Substitutions in a nanobody designed against a phage baseplate plug family protein from Arcobacteraceae

Target sequence: MIKIPIEADPNQSFPVPFENDLIYISLKYKFSGWYMDIKYGDKARNGIRLCSRVLLLKGLNLPFEIIIDDKGLELDPFSLNCFSDGLFDFNIFEREDMEDIRGYDVR

Starting nanobody sequence: QVQLQESGGGLVQPGGSLRLSCAASGSSIRLNNMGWYRQAPGKQREPVAISRLLSSPDYAEPVKGRFTISRDNAQNKVYLQMNSLKPEDTAVYYCWLERFIRGVESWGQGTQVTVSS

The target site combined a helical stretch (E96, D97, D100, I101, Y104), strand residues including I67, D69 and F93, and loop residues including M1 and R53 to L55. The nanobody met it with all three complementarity-determining regions (CDRs). All structures and binding outcomes were computational predictions, and none was measured. Numbering is sequential along each chain, not by an antibody scheme. Every substitution was in the nanobody, and each variant was built on and compared with the running best, initially the starting design.

R30→Y with L53→I gave a poorer predicted binder. In CDR1, R30 had formed salt bridges with target D97 and D100 and a hydrogen bond to the E96 backbone, while L53 in CDR2 had rested on target M1 and F93. The variant could not be placed reliably, so its contacts were unknown, but tyrosine lacks the charge that suits this acidic helix.

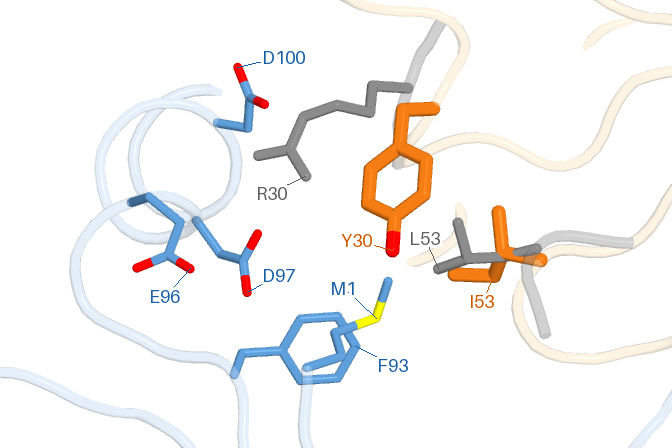
R30→Y and L53→I overlaid on the earlier pose near target M1, F93, D97 and D100, with old side chains gray, new ones orange and target residues blue. Throughout, dashed lines are the polar contacts of just the one model drawn; the discussion ignores those that don't recur across predictions.

R30→E with R102→W was expected to hurt. Glutamate put a negative charge where arginine had paired with target aspartates, making repulsion a plausible cause. R102, in CDR3, had only grazed target R53 and R107. No dependable pose emerged to show what tryptophan did there.

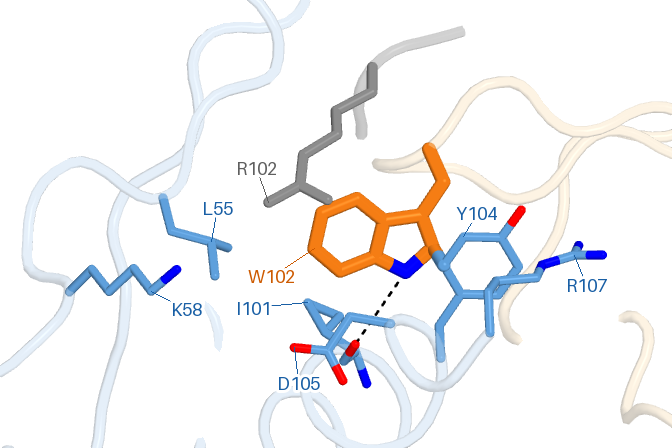
R102→W near target L55, K58, Y104 and R107.

The variant carrying R30→P and R102→Q was also a poorer predicted binder, with an uncertain pose. Proline can form no salt bridge and restricts the backbone, while glutamine removed a second positive charge. Their effects could not be separated.

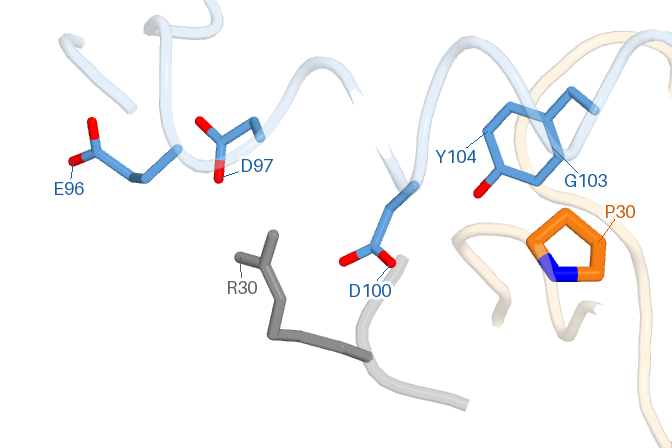
R30→P overlaid on the earlier pose near target E96, D97 and D100.

S55→K with F100→K was expected to hurt and left the binding mode unresolved. S55 in CDR2 had only brushed target D69, whereas F100 in CDR3 had packed against target I67, D69 and F93. A charged lysine probably suited that largely nonpolar patch badly, despite the nearby aspartate.

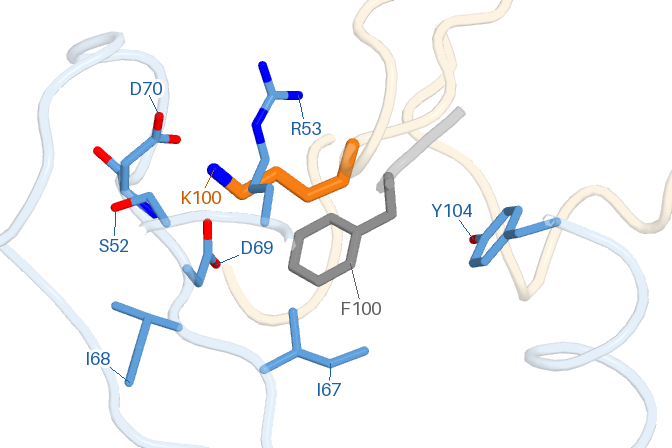
F100→K overlaid on the earlier pose near target R53, I67 and D69.

L53→G with S55→T left predicted binding about the same, and neither was kept. Glycine gave up the packing on target M1 and F93, and threonine, like serine, only skimmed target D69. Nanobody R30 also lost its hydrogen bond to target E96. The leucine at position 53 therefore appeared dispensable.

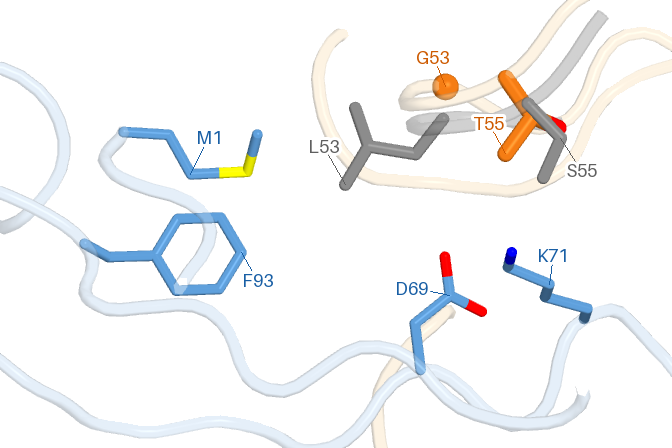
L53→G and S55→T near target M1, D69, K71 and F93.

Combining L31→F with G103→L produced a poorer predicted binder. L31 in CDR1 had nestled against target F93, D100 and I101, with its backbone hydrogen-bonded to Y104. G103 in CDR3 had scarcely reached target R53. Both substitutions added bulk, and glycine's flexibility was lost, but the pose was too uncertain to confirm crowding.

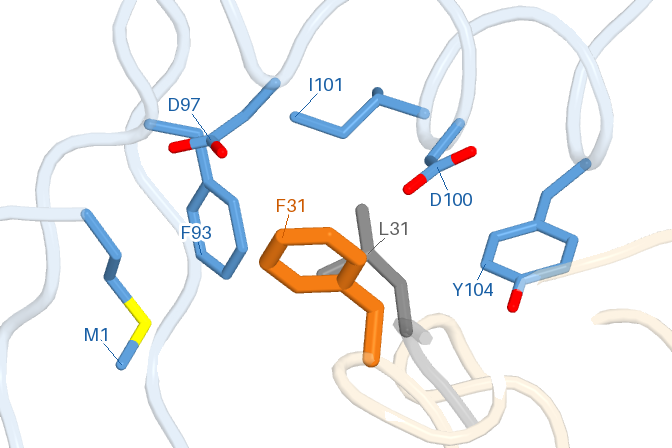
L31→F near target F93, D100, I101 and Y104.

L54→N with F100→W was expected to hurt. L54 in CDR2 had lain against target M1 and N91, and asparagine made this position polar. Tryptophan may have been too large for the space beside target I67 and F93, although no reliable pose was obtained.

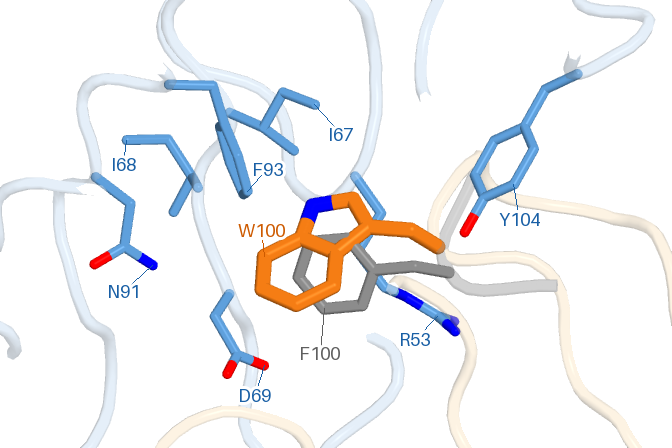
F100→W near target I67, D69, N91 and F93.

L31→K with I101→Q yielded a poorer predicted binder that could not be positioned with confidence. Nanobody I101, in CDR3, had packed against target R53, V54, L55, I67 and Y104. Both substitutions put polar groups in place of well-packed aliphatic side chains, probably weakening the hydrophobic center of the interface.

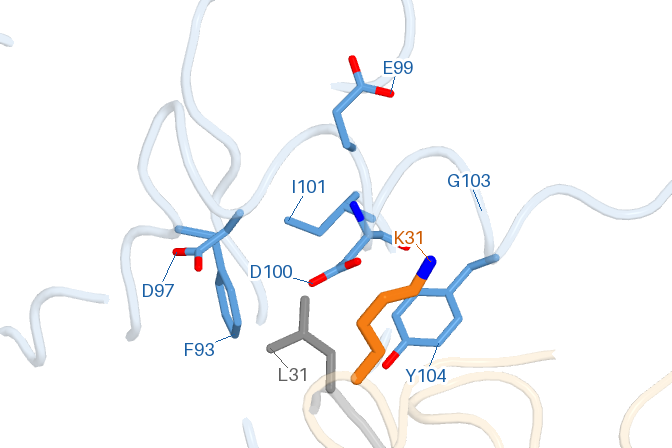
L31→K overlaid on the earlier pose near target F93, D100, I101 and Y104.

S55→G with F100→W was likewise expected to hurt, and its pose was unresolved. Serine had made little contact, and tryptophan had now fared poorly with different partners. This pointed to excess bulk beside target I67 and F93, without isolating it as the cause.

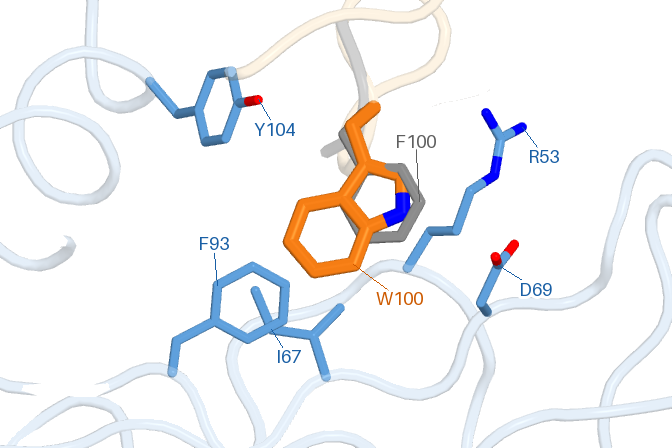
F100→W overlaid on the earlier pose near target I67, D69 and F93.

With R30→F and L31→Y, the nanobody was a poorer predicted binder and had no trustworthy placement. The adjacent aromatic rings removed the charge facing target D97 and D100 and may have overfilled the space by target F93 and I101.

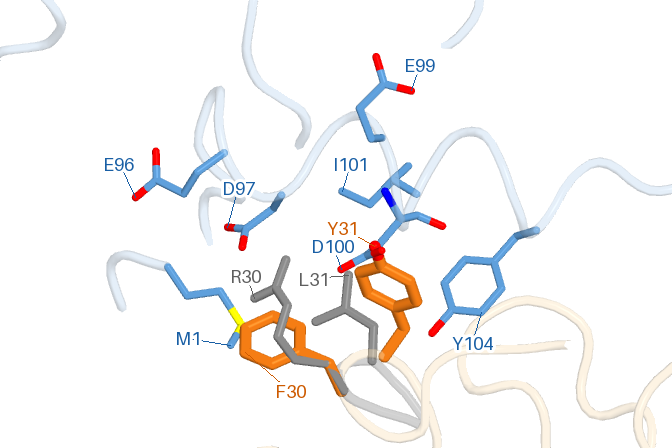
R30→F and L31→Y overlaid on the earlier pose near target D97, D100, I101 and Y104.

L31→R with R99→V was expected to hurt. R99 in CDR3 had lain along target Y104 and hydrogen-bonded to its backbone, a bond that valine's side chain cannot make. Arginine at position 31 brought charge to a spot that had held a hydrophobic residue. Without a credible pose, either explanation remained possible.

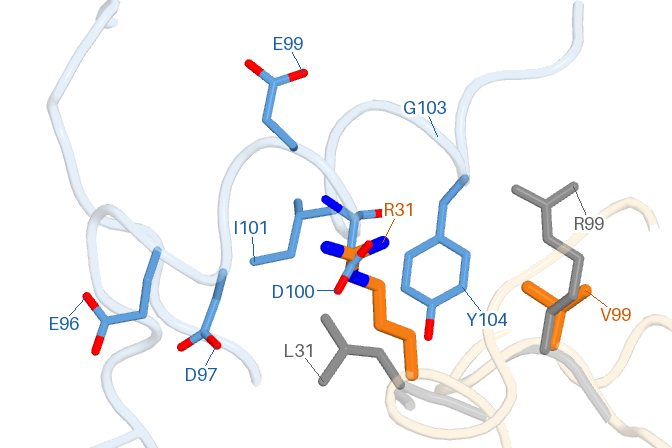
L31→R and R99→V overlaid on the earlier pose near target D100, I101 and Y104.

R30→L with L31→V was a poorer predicted binder, again of uncertain pose. Leucine could not reproduce the salt bridges to the target helix, and valine offered less surface to target F93 and I101. The lost charge alone might have accounted for the result.

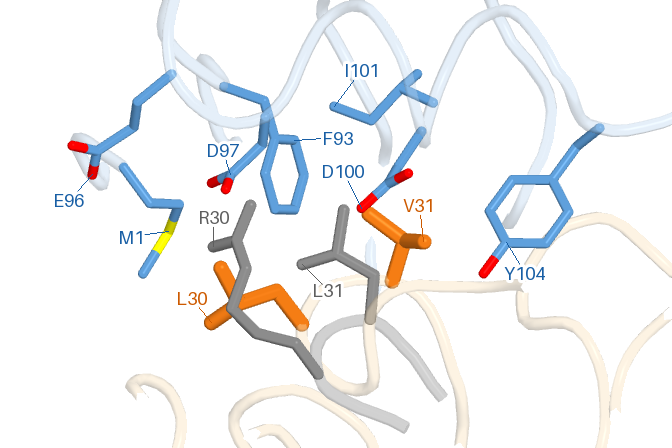
R30→L and L31→V near target F93, D97, D100 and I101.

L53→M with V104→P was expected to help, and this variant became the running best. Methionine kept leucine's contact with target F93 but not that with M1. Position 104, in CDR3, made no persistent contact as either valine or proline. These contacts did not explain the gain, though proline may have stiffened the loop.

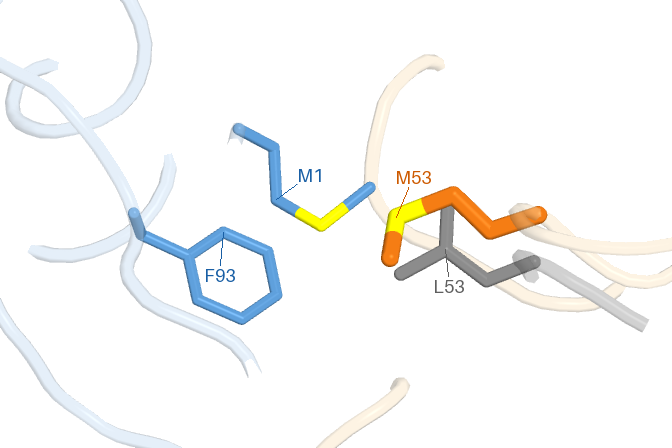
L53→M near target M1 and F93.

R30→G with F100→Y gave a much poorer predicted binder, with no reliable pose. Glycine removed the side chain that paired with target D97 and D100. In the running best, F100 had packed on target I67, D69 and F93 and made a backbone hydrogen bond to R53, and tyrosine's added hydroxyl may have been hard to accommodate there.

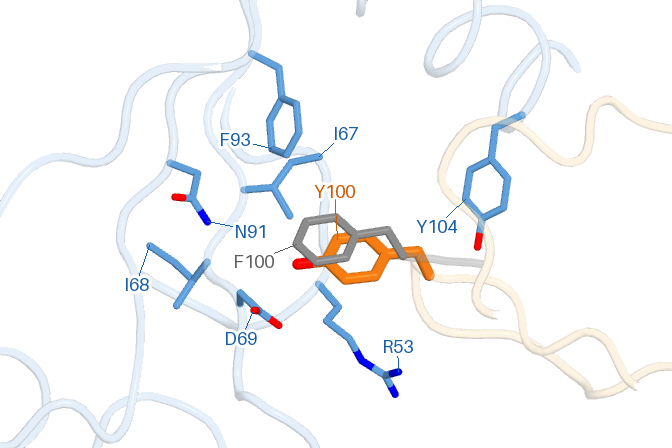
F100→Y near target R53, I67, D69 and F93.

L31→I with F100→V made a better predicted binder, and both were carried forward. Isoleucine retained the packing on target F93, D100 and I101 and extended it to M1, D97 and Y104, though the backbone hydrogen bond to Y104 disappeared. Valine still met target I67 and F93, added Y104, and gave up D69 and the backbone bond to R53. Elsewhere, nanobody R52 gained a salt bridge with target D69, nanobody L54 gained packing on target I2 and a backbone hydrogen bond to K3, and nanobody E98 lost its salt bridge with target R53. The compact, branched side chains may have let the loops settle closer, but neither could be credited alone.

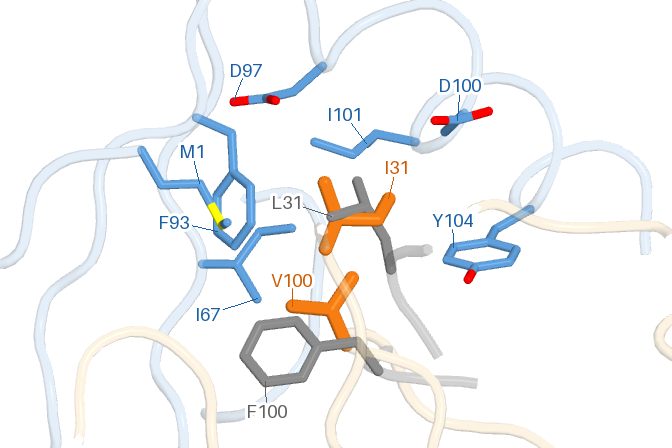
L31→I and F100→V near target I67, F93, I101 and Y104.

V100→D with R102→H was expected to hurt severely and left no dependable pose. Aspartate placed a charge where valine had met target I67, F93 and Y104. R102 was by now well engaged, packing on target R53, hydrogen-bonding to the S52 and R53 backbones and forming a salt bridge with D76. The shorter, mostly neutral histidine was unlikely to preserve that bridge.

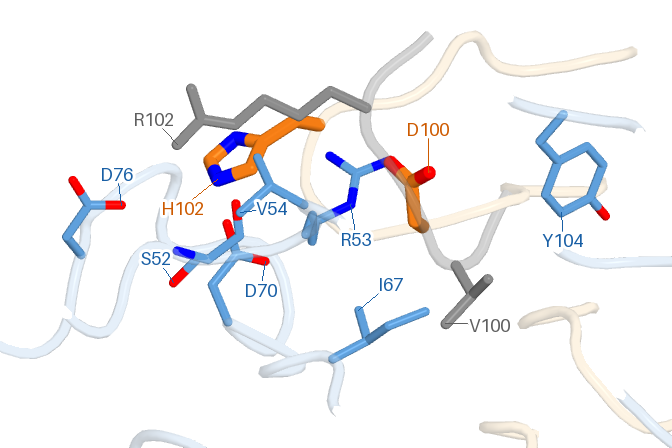
V100→D and R102→H overlaid on the earlier pose near target R53, I67, D76 and Y104.

R99→P with I101→L made little difference to predicted binding and was not adopted. Both positions kept their backbone hydrogen bonds to target R53, and proline still packed on Y104. Leucine held target V54, L55 and I67 but no longer packed on R53 or Y104, and nanobody I31 lost touch with target D97. Arginine thus seemed unnecessary at position 99 in this background.

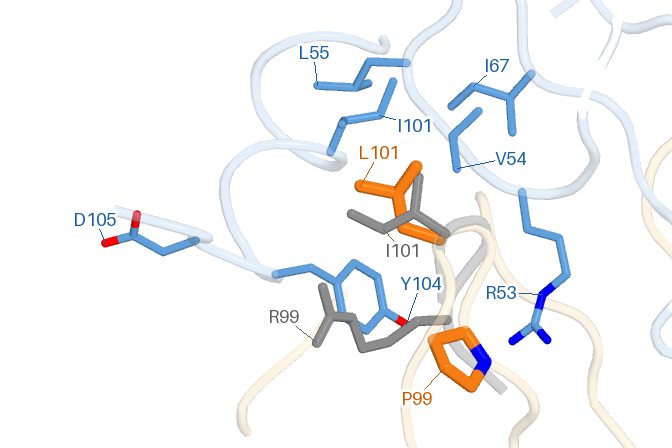
R99→P and I101→L near target R53, V54, L55, I67 and Y104.

N33→T with L54→S was a better predicted binder and became the running best. N33 in CDR1 had only grazed target D69, and threonine made no lasting contact. Serine lost leucine's packing on target I2 and K3 but kept the M1 contact and the backbone bond to K3, while newly touching D89 and hydrogen-bonding to both D69 and D89. Nanobody I31 left target M1, and an unfavorable approach between nanobody E98 and target D69 disappeared. A small hydroxyl group plausibly suited this acidic spot, although the substitutions were not tested separately.

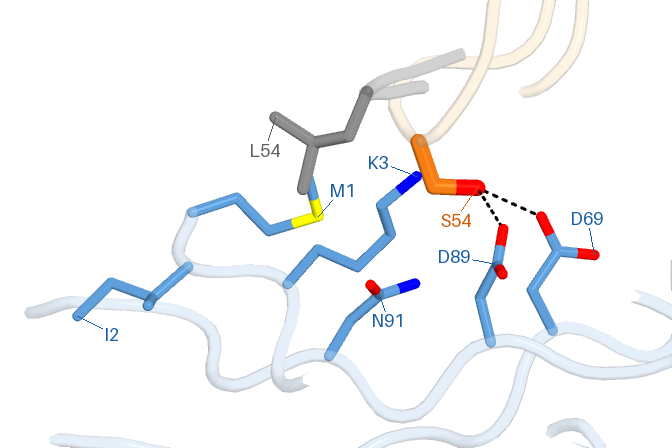
L54→S near target M1, K3, D69 and D89.

This variant was the best overall, carrying L31→I, N33→T, L53→M, L54→S, F100→V and V104→P. It was a far better predicted binder than the starting design, and its interface was modelled with moderate confidence.

Final nanobody sequence: QVQLQESGGGLVQPGGSLRLSCAASGSSIRINTMGWYRQAPGKQREPVAISRMSSSPDYAEPVKGRFTISRDNAQNKVYLQMNSLKPEDTAVYYCWLERVIRGPESWGQGTQVTVSS

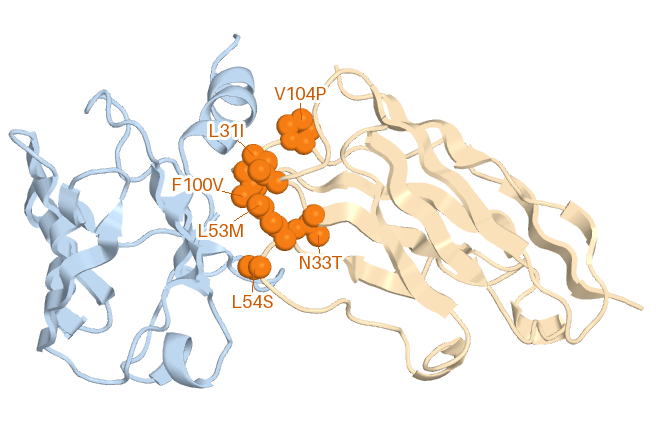
The final complex, with the target pale blue, the nanobody pale orange and side chains that differ from the start shown as orange spheres.

The predictions favored an aliphatic center surrounded by polar contacts, with the caveat that every substitution was tested in a pair. Nanobody I31, V100 and I101 covered the hydrophobic surface formed by target V54, L55, I67, F93, I101 and Y104, and leucine appeared acceptable at position 101. Around them, the predictions favored nanobody R30 facing target D97 and D100, R102 facing target D76, and a small hydrogen-bond donor, S54, between target D69 and D89. Nanobody R52, never varied, also paired with target D69, and CDR3 backbone hydrogen bonds to target R53 completed the fit. Positions 53 and 99 appeared more tolerant. The changes to avoid, by these predictions, were replacing R30 or R102, putting charged or polar side chains at positions 31, 100 or 101, and adding aromatic bulk at 31 or 100.